# Editing a nanobody against a TerB family tellurite resistance protein

Target, a TerB family tellurite resistance protein: MNTAYQDLYTGLGYLFYSVAASDGRIPKAETGRLKELIERHWLPYENSRDEFGTDAAYYIDIIFDYAVDQELPAEDAYSNFLEVHAEHKALFDDDLKRLVERTASGIAEAMAGVNKSERAVLNRLHRFLRQ

Starting nanobody, numbered sequentially along its chain: DVQLVESGGGLVQAGGSLRLSCAASGFTLSPSYLYWGRQAPGKGREWVSGITAKSGNTAYASSVKGRFTISRDNAKNTLYLQMNNLKPEDTALYYCARLVGPKLPRLYWGQGTQVTVSS

A model of the two together, with the target as the first chain:
């Protein structure tokens, strides 16, 4: 139970990576800026911590860095997010869903505008969250 | 049998330097994603710095950027944190950690080494 937000943020790290990587590899110069955008939305969202006291929202950054370093296929990252959502549906209230979509859109816009691949992922996410 | 053991902490005057070490045993450090965190008295643990496995990219909390340097020596199976221009607010128990597990990974932390910066 008290790892629920840690798992949520892990899933969000994969999701946000999947948006950023939807049309290819993420330039290394962009990763810091994208993580700052993510942190702005999510560090203030709630205050849970892992069993060692680490702010659980840092797991978004940790997983994002992991996925970048592994050059994880965007499709695999999105699938990992779906697994987390399935395990933690109760956390996805309307406020969380809106913040998730706002963050994903912000990432796509920061990648020099929303292209076809990014728009497709954003549309897929929007439909998924409304189900 | 998997352990991370921190050392190199101590008492130092403001403006001084310390180098922390994190010795890994029971696993090979080179494929690991590694982090330093710290916990000041009465506060939660905060992330300080990280280094990725493949590319070796580094990142730092804004409060330490420009003063601290994370590095690893894979041959010695050891992670380092070079801390320069130390300030009293850097006083904390410093921990290293590694990321473990695919898909839903978790941080696993060492026991910590105390750094005390006097004014």
């Amino acid at each position: 139970m008290n790892t629920a937000y840690q798992d949520l943020y892990t899933g969000l790290g994969y999701l946000f990576y999947s948006v950023a990587a939807s049309d290819g590899r993420i330039p290394k110069a962009e990763t810091g800026r994208l993580k700052e955008l993510i942190e702005r939305h999510w560090l203030p969202y709630e205050n849970s911590r892992d069993e060692f006291g680490t702010d659980a929202a840092y797991y978004i950054d940790i997983i994002f860095d992991y996925a970048v370093d592994q050059e994880l296929p965007a499709e695999d990252a999105y699938s990992n997010f779906l697994e987390v959502h399935a395990e933690h549906k109760a956390l996805f209230d309307d406020d969380l869903k809106r913040l998730v979509e706002r963050t994903a859109s912000g990432i796509a816009e920061a990648m020099a505008g929303v292209n076809k691949s990014e728009r497709a992922v954003l549309n897929r996410l929007h439909r998924f969250l409304r189900q | 049998d998997v352990q991370l053991v921190e050392s190199g902490g101590g008492l130092v005057q403001a403006g001084g330097s310390l180098r922390l070490s994190c010795a890994a045993s029971g696993f090979t450090l080179s494929p690991s994603y590694l982090y330093w965190g710290r916990q000041a008295p009465g506060k939660g643990r905060e992330w300080v710095s990280g280094i990725t496995a493949k590319s070796g990219n580094t990142a730092y909390a804004s409060s330490v950027k420009g003063r601290f340097t994370i590095s690893r020596d894979n041959a010695k199976n050891t992670l380092y944190l070079q801390m320069n221009n130390l300030k009293p607010e850097d006083t904390a128990l410093y921990y290293c950690a590694r990321l473990v597990g695919p898909k839903l990974p978790r941080l696993y932390w060492g026991q910590g080494t105390q750094v005390t910066v006097s004014s």

All structures and binding outcomes here are predicted, not measured.

## A53G

Does A53G improve the predicted fit with the target?

Result: No, predicted binding worsens. In the starting design, our first reference, the backbone of CDR2 residue Ala53 hydrogen-bonds to target Asp69. The mutant has no reliable docking position, perhaps because glycine loosens the loop presenting that backbone.

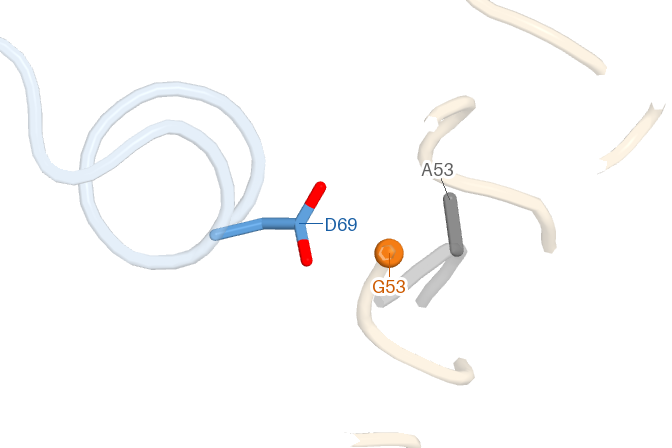
A53G near target Asp69, with the old side chain gray, the new one orange and target residues blue. Throughout, dashed lines are the polar contacts of just the one model drawn; only those that persist from model to model count as bonds in the text.

## K103Y and L107T

Are K103Y and L107T together neutral for predicted binding?

Result: No, they are computed to be highly detrimental. In the reference's CDR3, Lys103 forms a salt bridge with target Glu83, while Leu107 rests against target Tyr59 and hydrogen-bonds to it through the backbone. The mutant cannot be placed confidently; lost charge, lost hydrophobic surface or both could be responsible.

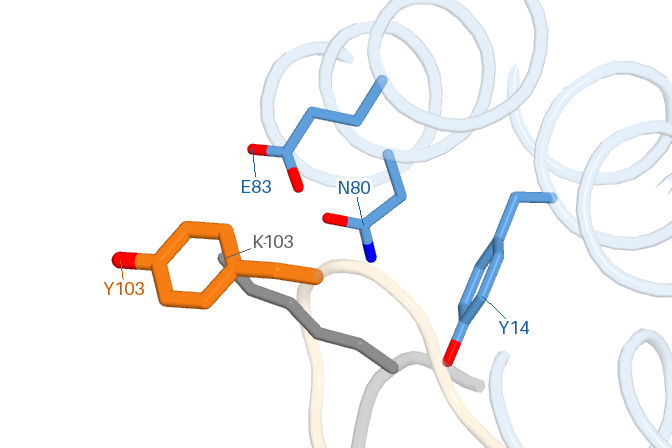
K103Y with target Tyr14, Asn80 and Glu83.

## L107K

After L107K, is the binder expected to attach better?

Result: No, it is expected to attach far less well. The binder's Leu107 lies against target Tyr59, whereas the mutant finds no dependable binding mode. A flexible, charged lysine probably covers that aromatic surface poorly.

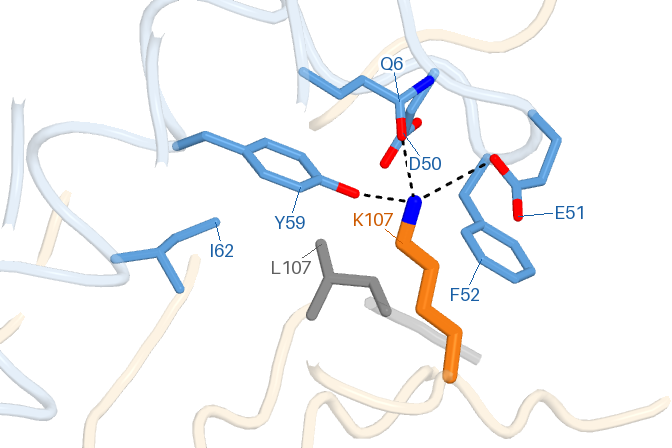
L107K with target residues including Phe52, Tyr59 and Ile62.

## T52H

How would you summarise the effect of T52H?

Result: Reduced binding is predicted. Thr52 in CDR2 sits against Asp65 and Asp69 on a target helix. With histidine the complex becomes uncertain, suggesting that the ring is too bulky here.

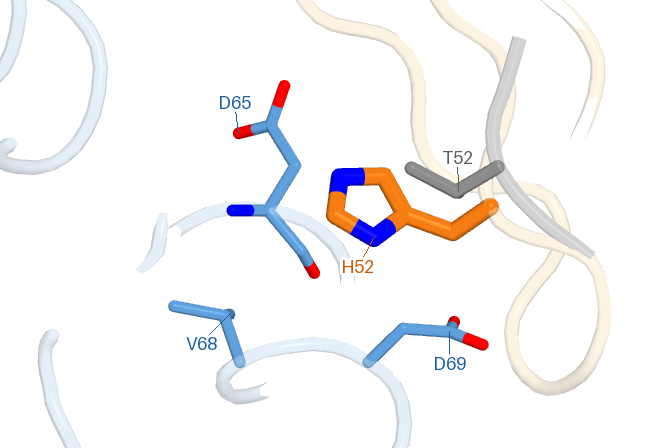
T52H with target Asp65, Val68 and Asp69.

## K54R and P105T

Do K54R and P105T favor or disfavor complex formation?

Result: It is disfavored in the prediction. The reference's Lys54, in CDR2, touches target Asp69 and makes a backbone hydrogen bond to it, while Pro105 in CDR3 meets target Ile63. The mutant's placement is unclear. Losing proline may relax CDR3, but the two effects cannot be separated.

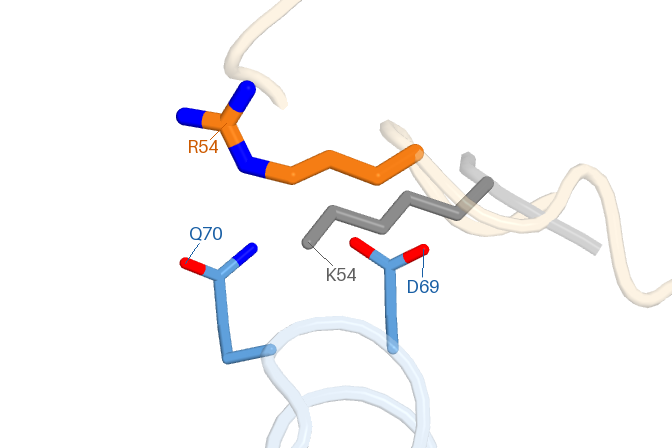
K54R with target Asp69 and Gln70.

## P102D

What is your verdict on P102D: tighter, looser or the same?

Result: Tighter, as modelled, and this mutant becomes the reference. Pro102 in CDR3 has no consistent target contact, while Asp102 just grazes target Tyr14 and Tyr66. Such light contacts explain little, though replacing proline frees a backbone NH and may let the loop settle differently.

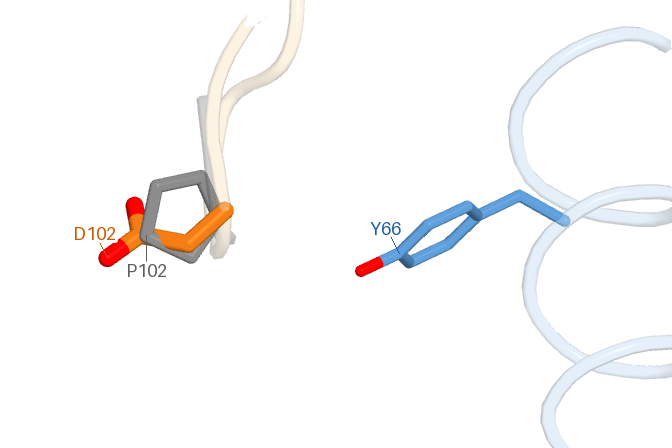
P102D with target Tyr66.

## L104V and R106Y

Do L104V and R106Y improve complementarity at the interface?

Result: No, predicted binding worsens sharply. In the reference's CDR3, Leu104 leans on target Thr10 and Arg106 forms a salt bridge with target Asp7. No convincing complex emerges for the mutant. Valine's shorter reach or tyrosine's lack of charge might each contribute.

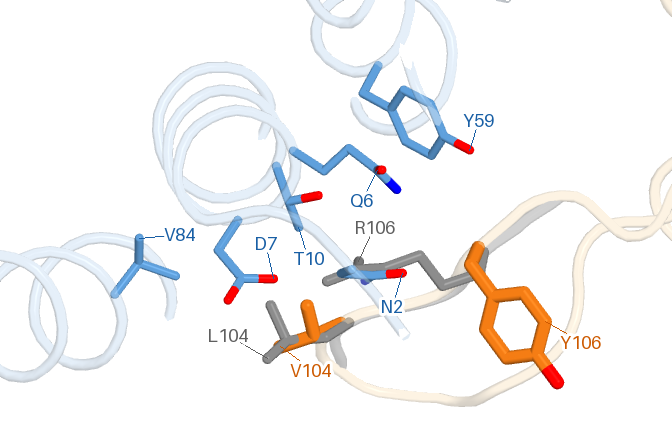
L104V and R106Y with target residues including Gln6, Asp7, Thr10 and Tyr59.

## K103N and L107I

Is the combination of K103N and L107I a neutral change?

Result: No, it is predicted to be very harmful. The binder's Lys103 pairs with target Glu83 and bonds through its backbone to target Tyr14, while its Leu107 contacts target Tyr59 and Ile62. The mutant docks unreliably. Asparagine removes the charge and isoleucine branches closer to the backbone, and either could matter.

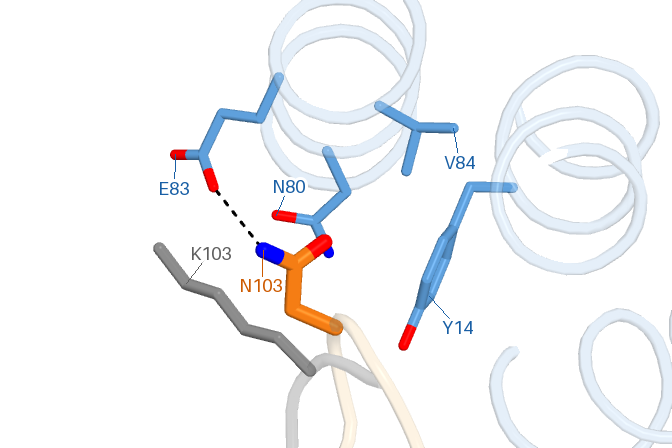
K103N with target Tyr14, Asn80, Glu83 and Val84.

## K54R and R106T

With K54R and R106T, should we expect better attachment?

Result: No, computed attachment is much poorer. The reference holds target Asp69 with Lys54 and target Asp7 with Arg106, but the mutant has no well-defined position. Threonine cannot keep the Asp7 salt bridge, although this pair does not reveal which edit does the damage.

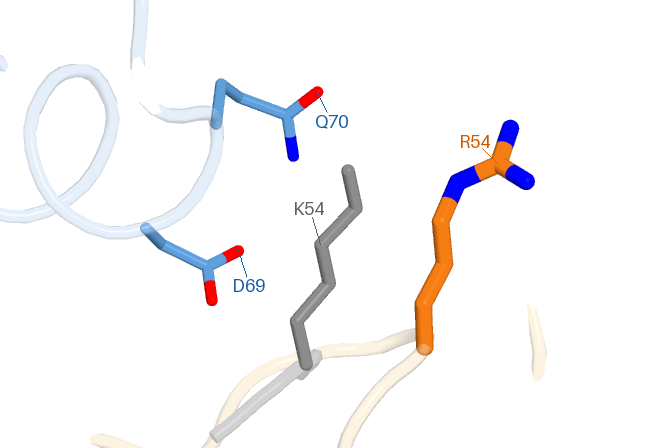
K54R with target Asp69 and Gln70.

## A53H and P105K

What is the binding consequence of A53H with P105K?

Result: Greatly reduced binding is predicted. The reference's Ala53 only brushes target Asp69, and its Pro105 nestles against target Ile63. The mutant's arrangement is unresolved. Histidine may crowd CDR2, or lysine may suit the hydrophobic Ile63 poorly.

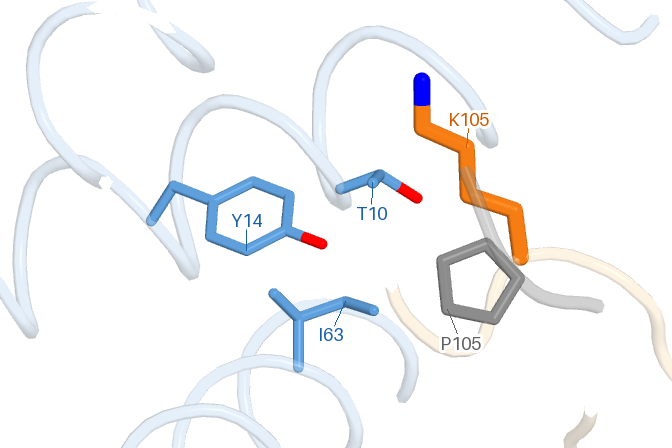
P105K laid onto the earlier design's pose, with target Thr10, Tyr14 and Ile63.

## L107G

Is complex formation favored or disfavored by L107G?

Result: Strongly disfavored, by prediction. Glycine removes the binder side chain that covers target Tyr59 and Ile62, and no trustworthy pose remains. Since lysine also fares badly here, leucine's hydrophobic packing appears important.

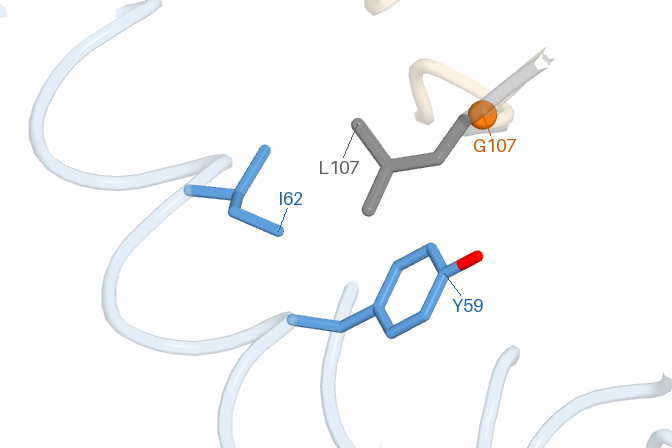
L107G laid onto the earlier design's pose, with target Tyr59 and Ile62.

## Y33D

Does Y33D make predicted binding tighter, looser or the same?

Result: Tighter in the model, so Y33D joins P102D in the reference. Tyr33 in CDR1 lies against target Tyr66 and Asp69 and hydrogen-bonds to Asp69 and Gln70. Asp33 gives up these contacts and puts a negative charge near Asp69, normally a repulsive arrangement. Its own contacts therefore do not explain the gain. The binder's Ala53 does regain its backbone hydrogen bond to Asp69, so CDR2 may sit better.

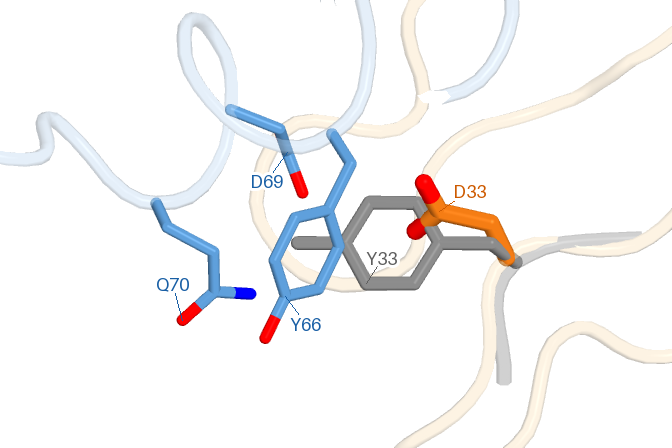
Y33D with target Tyr66, Asp69 and Gln70.

## D33S

Does D33S improve the match between the two surfaces?

Result: No, computed binding worsens. Serine removes the like charge near target Asp69 but makes no lasting contact, while the binder's Lys54 gains a hydrogen bond to target Gln70. These changes leave the decline unexplained.

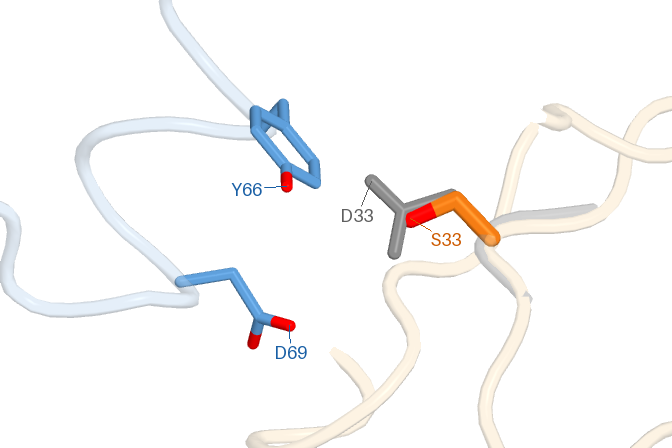
D33S with target Tyr66 and Asp69.

## K103R

Is K103R neutral as far as binding goes?

Result: Yes, it is predicted to be about neutral, and the reference keeps Lys103. Arginine preserves the backbone bond to target Tyr14, the packing against target Asn80 and Glu83, and the Glu83 salt bridge. An added bridge to target Glu87 brings no evident benefit.

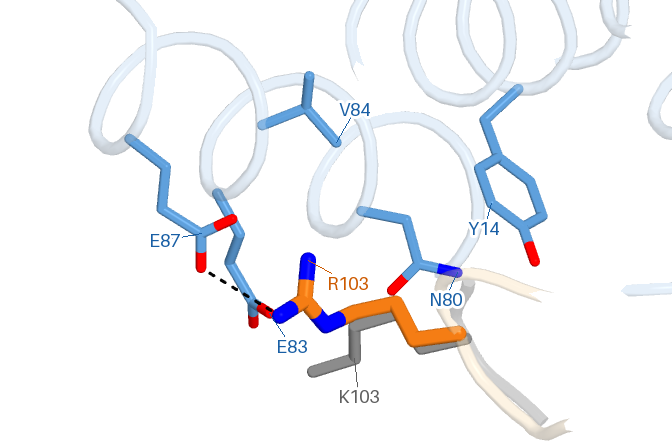
K103R with target residues including Tyr14, Asn80, Glu83 and Glu87.

## S55I and R106T

After S55I and R106T, is the binder expected to attach better than before?

Result: Yes, modelled attachment improves, and both edits are kept. In CDR2, Ile55 retains serine's backbone hydrogen bond to target Asp69 and replaces the side-chain bond with packing. In CDR3, Thr106 trades arginine's contact with target Gln6 and salt bridge with target Asp7 for hydrogen bonds to target Gln6 and Tyr59. The binder's Thr52 also gains contact with target Asp65. Neither edit earns sole credit, and R106T's poor showing alongside K54R suggests that the accompanying residues matter.

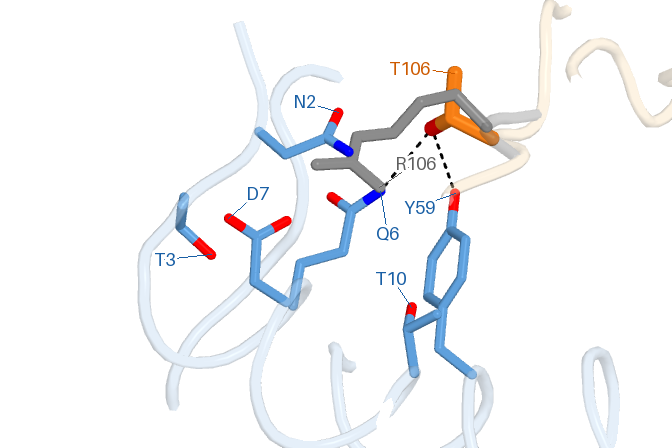
R106T with target residues including Gln6, Asp7 and Tyr59.

## The design with Y33D, S55I, P102D and R106T

The best design overall has a confidently modelled interface and is predicted to bind far better than the starting nanobody.

Its sequence: DVQLVESGGGLVQAGGSLRLSCAASGFTLSPSDLYWGRQAPGKGREWVSGITAKIGNTAYASSVKGRFTISRDNAKNTLYLQMNNLKPEDTALYYCARLVGDKLPTLYWGQGTQVTVSS

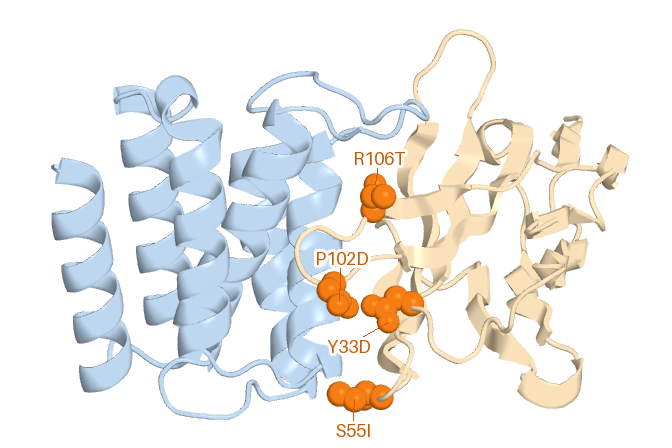
The final complex, with the target pale blue, the binder pale orange and side chains that differ from the start as orange spheres.

## What does this target want from a binder?

The predictions favor a CDR2 whose backbone at positions 53 to 55 hydrogen-bonds to target Asp69, with compact Thr52 and Ala53. They also favor hydrophobic cover for target Tyr59, Ile62, Ile63 and Tyr66, supplied by the binder's Tyr35, Leu99, Pro105 and Leu107. Framework Arg45 and Trp109 meet target Phe52, and framework Trp47 meets target Tyr58, though no mutant tests these contacts.

At binder position 103, lysine or arginine suits target Glu83. Aspartate is favored at 102, whose backbone bonds to target Tyr14 and Tyr66 in the final complex, and at 33, for unclear reasons. Ile55 and Thr106 are supported as a pair.

The predictions argue against glycine at binder position 53, histidine at 52, and especially lysine or glycine at 107. They also caution against removing the charge at 103 or replacing Lys54, Leu104 or Pro105, though that evidence comes only from paired edits.